# Nanobody design against a Reinekea YfcL family protein

The target is a YfcL family protein from Reinekea, or possibly one domain of it. Its binding site is largely helical, with a nonpolar patch among charged side chains. The binder is a 112-residue nanobody (VHH).

Target sequence: MSNLTADLNLEATQWSTQTVSALKQYEQSCADDQLFYIGYLIPLVERLELEDESLQATVEQWHTNYRGYVEQCMAEDNMSASDRQGVLQVFTEVLG

Starting nanobody: EVQLVESGGGLVQAGGSLRLSCVASGITISDDLMAWYRQPPGNERDWVATIYKGLTRYADSVKGRFTVSRDNAKNTLYLQMNSLEPEDTATYYCWDNRYDIWGQGTLVTVSS

Folding the sequences together gives this model.
């Protein structure tokens, strides 16, 4: 039996590996200002993976959850409006 | 048993200097995005400075007066605070983004 649903649902580790890889690839070519935003984002993938380690979800569902998690963290960290916008801009450029 | 421990706070006169230390144990901090925050009495926690790899950023209120640095051999983050003002009075916390851990804080009081 083929795994026809692999692209439909990802385990937390599968999603985390793909997403960290994409962010690290972006980090190699981004401007210095964006390095701080990438450095903020990468660990949050790993932290969300651990919080939701039993979740299986589509890439779109994972990215929605991750965006919400990032926004929660930025609020808890009292991040400035401009830095919040910068983080989310990088999020969108890398993950859509 | 991952832990960050701040030290170096105390009472200092306006215009003075202090160096805060944040010693990490149970983890290696060398490339982590880490930050200093401060919480003035009765107020919310404010961002002070961030280091990521070799790059640093500072809040406008501390630029030119504060310097964040990291000594990887000692697994320690520092905050050098010069030209201190009474408005710098706060409990200072270090934070490591990768592990989402905070130190216990160290109190800095700047008297006029």

All structures and binding changes are computational predictions, unconfirmed by measurement. Residues are numbered sequentially along each chain, not by an antibody scheme. Each candidate is made by editing the current lead, which is initially the starting nanobody.

## The loops around target F36 and Y40

With R57V+W95Q, predicted affinity falls sharply. In the current lead, binder R57 in CDR2 rests against target F36 and forms a salt bridge with target D83, while binder W95 in CDR3 contacts target Y40. Valine removes the charge and glutamine the aromatic surface, so either could be responsible. The candidate cannot be placed reliably on the target.

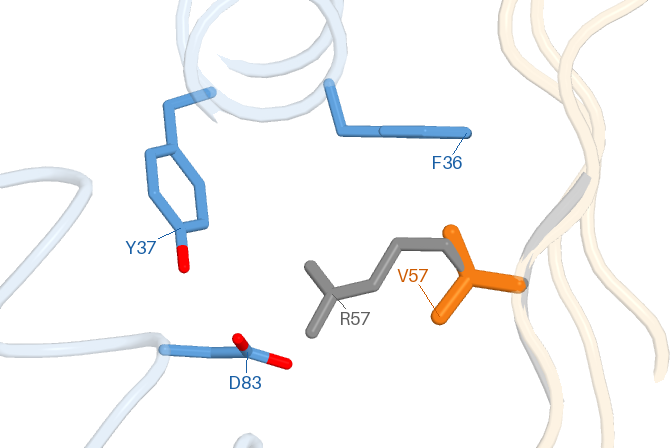
R57V overlaid on the current lead's pose near target F36, Y37 and D83, with the old side chain gray, the new one orange and target residues blue. Each close-up shows one of several predicted models, with close polar atoms joined by dashes; only those that persist from model to model count as bonds in the text.

In the modelled complex, L55N+N97Y binds far less favorably than the current lead. Binder L55 in CDR2 lies against target D32, L35 and F36. Binder N97 in CDR3 touches target P43 and hydrogen-bonds to target R47 and the backbone of target G39 and Y40. The new contacts are uncertain, but tyrosine is probably too bulky to reproduce those bonds.

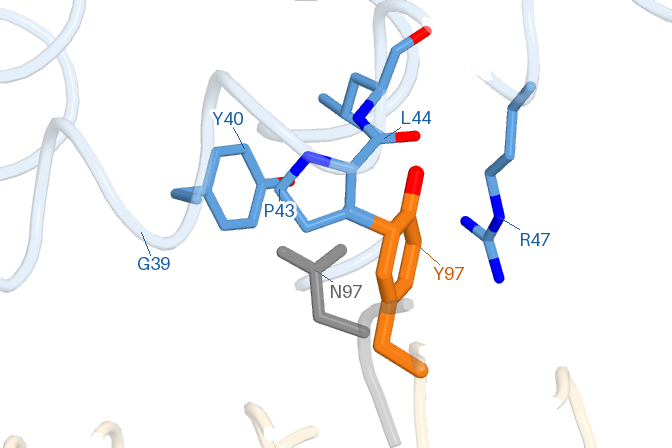
N97Y beside target G39, Y40, P43, L44 and R47.

Predictions for L33T+R98G suggest much poorer binding. Binder L33 in CDR1 covers target F36, G39 and Y40, whereas binder R98 in CDR3 only grazes target P43 and R47. No dependable pose emerges. Threonine may cover too little of the patch, and glycine may loosen CDR3.

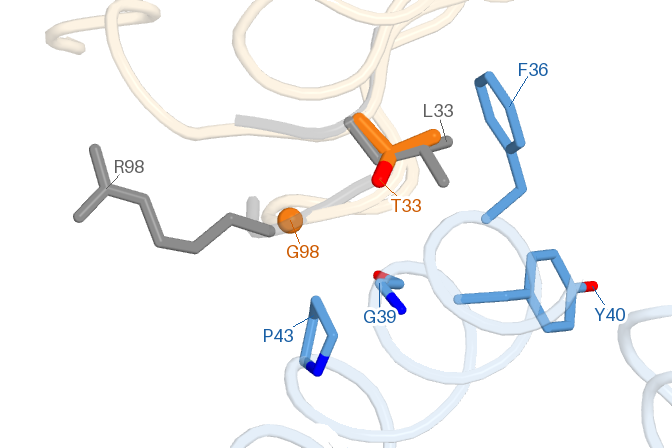
L33T+R98G with target F36, G39, Y40 and P43.

## CDR2 along target E27, L35 and D83

The computed effect of Y52L+R57N on binding is strongly unfavorable. Binder Y52 in CDR2 hydrogen-bonds to target E27 and sits against target L35, F36 and G39. Leucine has neither its ring nor its hydroxyl, and asparagine at binder position 57 cannot form the salt bridge to target D83. Both losses may matter, though the new arrangement is unresolved.

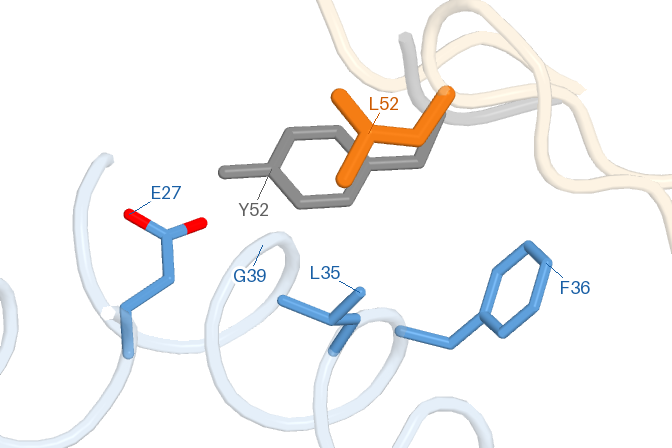
Y52L overlaid on the current lead's pose near target E27, L35, F36 and G39.

Affinity is expected to drop steeply with L55Y+R57H. Both original binder residues touch target F36, and both become rings. Tyrosine may crowd this spot, while the shorter, mostly neutral histidine is unlikely to match arginine's pairing with target D83. There is no trustworthy pose against which to check either idea.

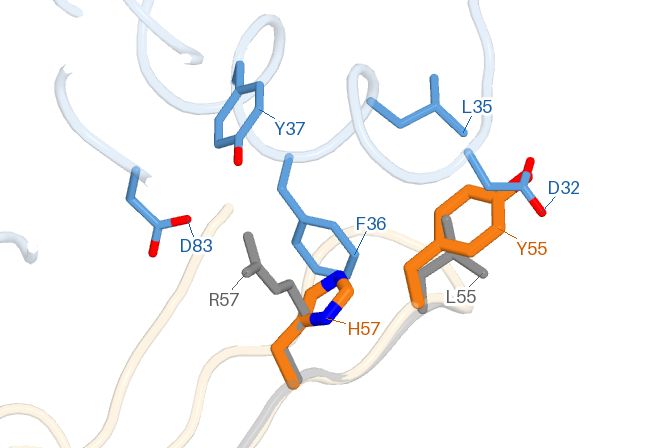
L55Y+R57H overlaid on the current lead's pose near target D32, L35, F36 and D83.

## The target helix from F36 to R47

Modelled against the target, I51L+N97D binds far worse than the current lead. Binder I51 in CDR2 makes only marginal contact with target F36. Aspartate keeps the size of binder N97 but loses the amide that can donate hydrogen bonds to the target backbone. That might outweigh any attraction to target R47, although the pose is uncertain and an effect of I51L cannot be excluded.

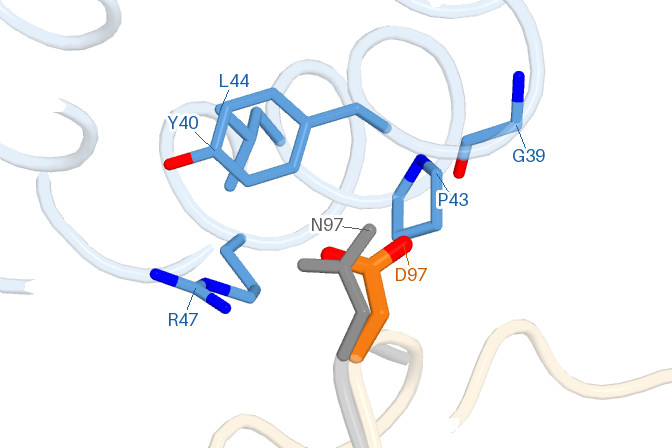
N97D overlaid on the current lead's pose near target G39, Y40, P43 and R47.

Calculations for Y52A+N97S point to much weaker binding. Alanine removes the binder ring that covers target L35, F36 and G39, along with its bond to target E27. Serine remains polar but may be too short to link the target backbone with target R47. The candidate has no well-defined placement.

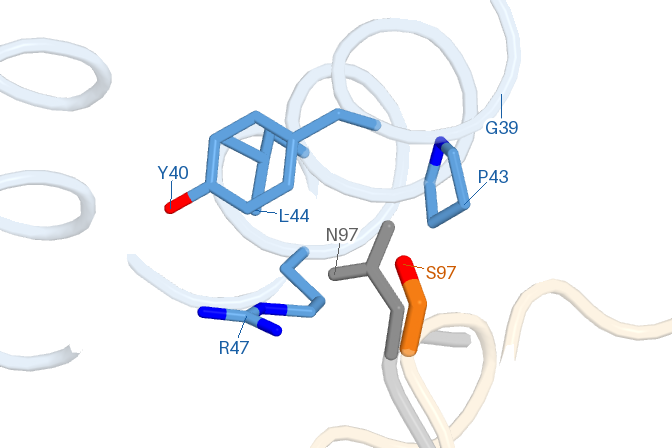
N97S overlaid on the current lead's pose near target G39, Y40, P43 and R47.

For L33M+D100Q, the predicted effect on binding is unfavorable. Binder D100 in CDR3 lies against target R47 and forms a salt bridge that neutral glutamine cannot keep. Methionine at binder position 33 stays hydrophobic, but its flexibility may suit target F36 and Y40 less well. The new contacts are unclear, and the starting nanobody remains the current lead.

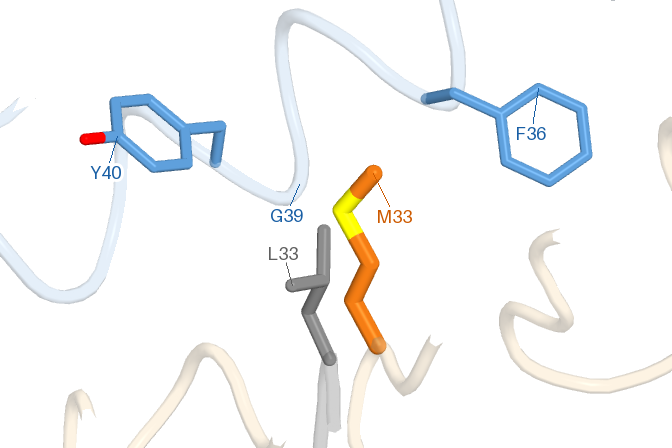
L33M beside target F36, G39 and Y40.

With L33F+R98K, affinity is predicted to rise. Binder F33 meets target F36, G39 and Y40, as leucine does. Binder K98 stays peripheral, brushing target P43, R47 and now E46. Elsewhere, binder W95 loses its packing against target Y40, and binder N97 loses its bond to the backbone of target G39.

A broad ring plausibly fits well over a glycine, which has no side chain, and between two aromatic residues. Neither edit is tested alone, however, so the gain belongs to the pair. This candidate becomes the current lead, and both edits carry forward.

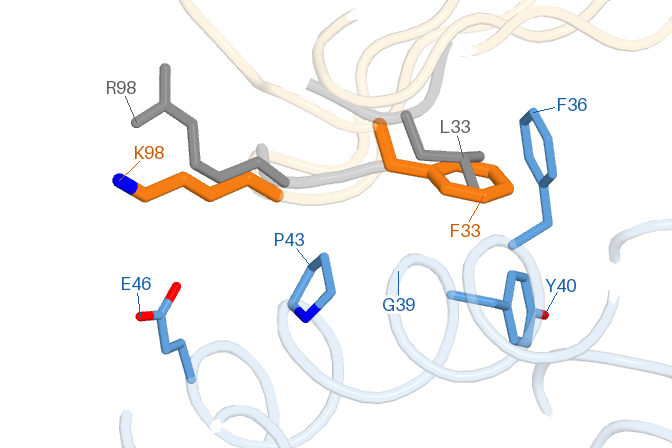
L33F+R98K with target F36, G39, Y40, P43 and E46.

In the computed complex, R57S+N97R binds much less favorably than the current lead. Serine gives up the charge that binder R57 offers target D83. Binder N97 still bonds to target R47 and the backbone of target Y40 in the current lead, so arginine there probably brings both crowding and repulsion from target R47. No reliable pose is found.

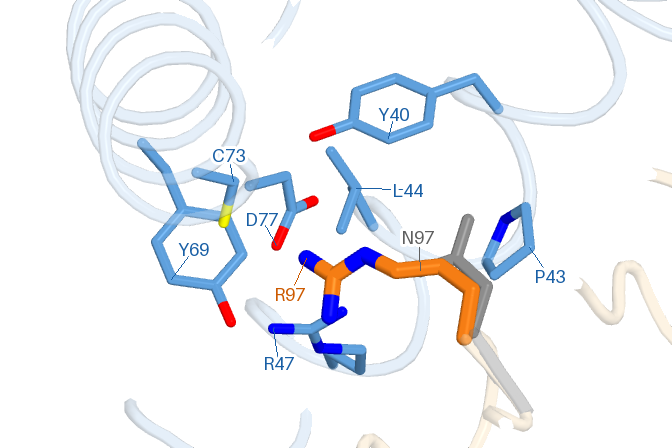
N97R overlaid on the current lead's pose near target Y40, P43, R47, Y69 and D77.

## CDR1 and CDR2 around target D32 and F36

Modelling L55F+R57Y suggests far poorer binding. Binder L55 and R57 both contact target F36, and aromatic replacements could in principle stack against it. The pair may be too bulky, and tyrosine cannot supply the salt bridge to target D83. The candidate's position on the target is uncertain.

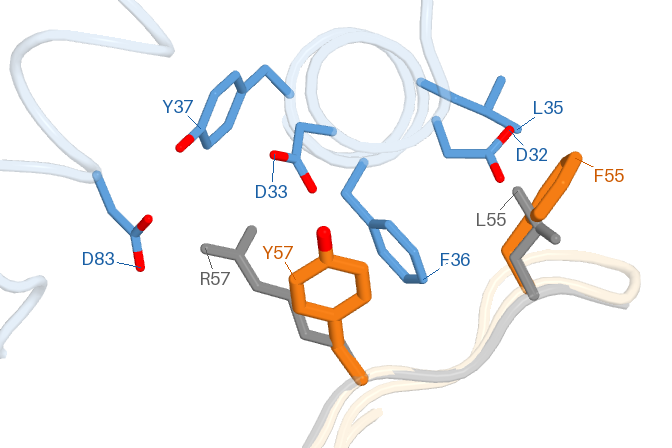
L55F+R57Y overlaid on the current lead's pose near target D32, L35, F36 and D83.

The expected effect of F33S+T56I on binding is highly unfavorable. Small, polar serine replaces the binder ring over target F36, G39 and Y40, probably leaving them poorly covered. Binder T56 in CDR2 hardly reaches target F36, so its contacts offer little explanation. The new geometry is unresolved.

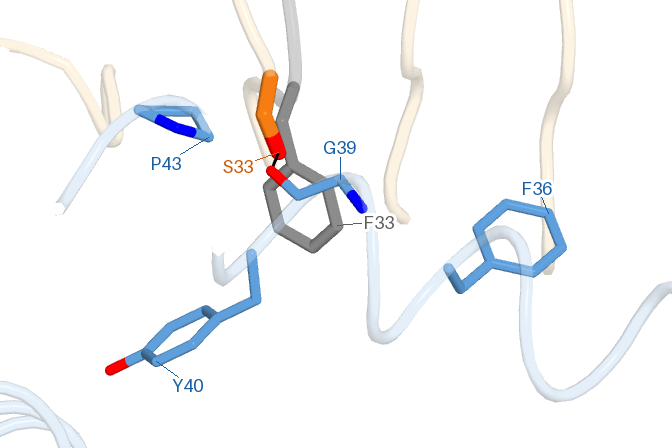
F33S beside target F36, G39, Y40 and P43.

Given L55K+T56Y, predicted affinity increases. Binder K55 keeps leucine's contacts with target L35 and F36 and turns simple contact with target D32 into a salt bridge. Lysine appears to suit this edge of the patch because it has a nonpolar stem and a charged tip.

Binder Y56, like threonine, only skims target F36, and its share of the gain is unknown. The candidate becomes the current lead, adding both edits to L33F+R98K.

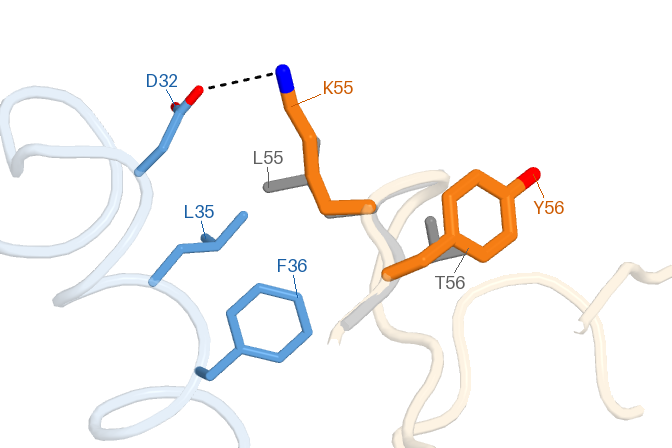
L55K+T56Y with target D32, L35 and F36.

## The polar rim at target E27, R47 and D83

As modelled, Y52V+Y56F binds far less well than the current lead. Binder Y52 both touches and hydrogen-bonds to target E27 while covering target L35, F36 and G39, a role that valine is ill-equipped to fill. Y56F removes only a hydroxyl from a peripheral binder residue. Y52V thus looks the likelier cause, but it is not isolated and the pose is unreliable.

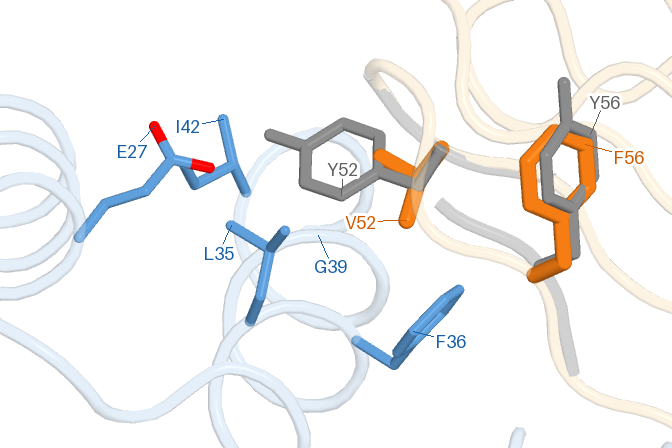
Y52V+Y56F overlaid on the current lead's pose near target E27, L35, F36, G39 and I42.

Predictions for Y52S+N97L indicate much weaker binding. Serine probably cannot span from target E27 to the nonpolar patch as binder Y52 does. Leucine is close to binder N97 in shape, but its side chain cannot hydrogen-bond to target R47 or the backbone of target Y40. No convincing placement emerges.

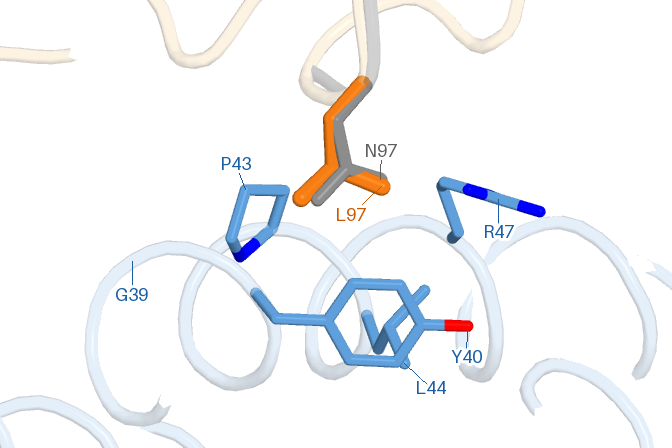
N97L overlaid on the current lead's pose near target G39, Y40, P43 and R47.

The computed effect of R57N+D100Y on binding is strongly unfavorable. Binder N57 still touches target F36 and binder Y100 still touches target R47, but the salt bridges to target D83 and R47 are gone. The pose shifts, and binder framework residue E44 loses a hydrogen bond to target N78.

Binder Y100 gains a hydrogen bond to target E76, and binder N97 now rests against target Y40. These additions apparently do not make up for the losses, and the current lead stands.

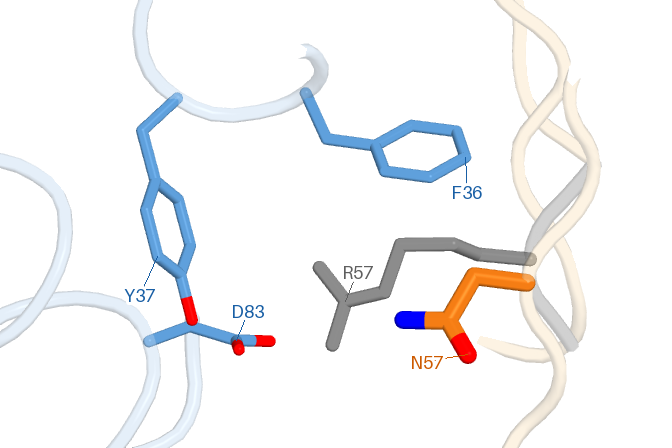
R57N beside target F36, Y37 and D83.

## The whole interface

The best design overall is L33F+L55K+T56Y+R98K. It is predicted to bind far better than the starting nanobody, with moderate confidence in the modelled interface.

Final nanobody: EVQLVESGGGLVQAGGSLRLSCVASGITISDDFMAWYRQPPGNERDWVATIYKGKYRYADSVKGRFTVSRDNAKNTLYLQMNSLEPEDTATYYCWDNKYDIWGQGTLVTVSS

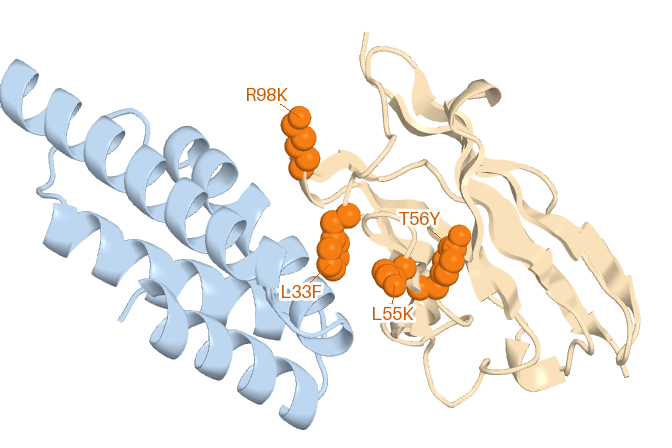
The final complex, with the target pale blue, the binder pale orange and side chains that differ from the start as orange spheres.

The predictions favor a binder that covers target L35, F36, G39 and Y40 and pairs with the surrounding charges. Because every edit comes with a partner, preferences at single positions are inferred. Over the patch, they point to phenylalanine at binder position 33 and to tyrosine at 52, which also bonds to target E27. Binder T50 and K53 add contacts with target F36 and E27 respectively.

At the rim, the favored pairings are binder K55 with target D32, binder R57 with target D83, and binder D100 with target R47. Binder position 97 appears to need asparagine's compact amide for bonding to the target backbone and target R47. Binder E44 and R45 hydrogen-bond to target N78 from the framework, while binder Y56 and K98 have little direct contact.

The predictions argue against small polar residues at binder position 33, smaller nonaromatic residues at 52, any of the tested replacements at 97, and removing the charge at 57 or 100.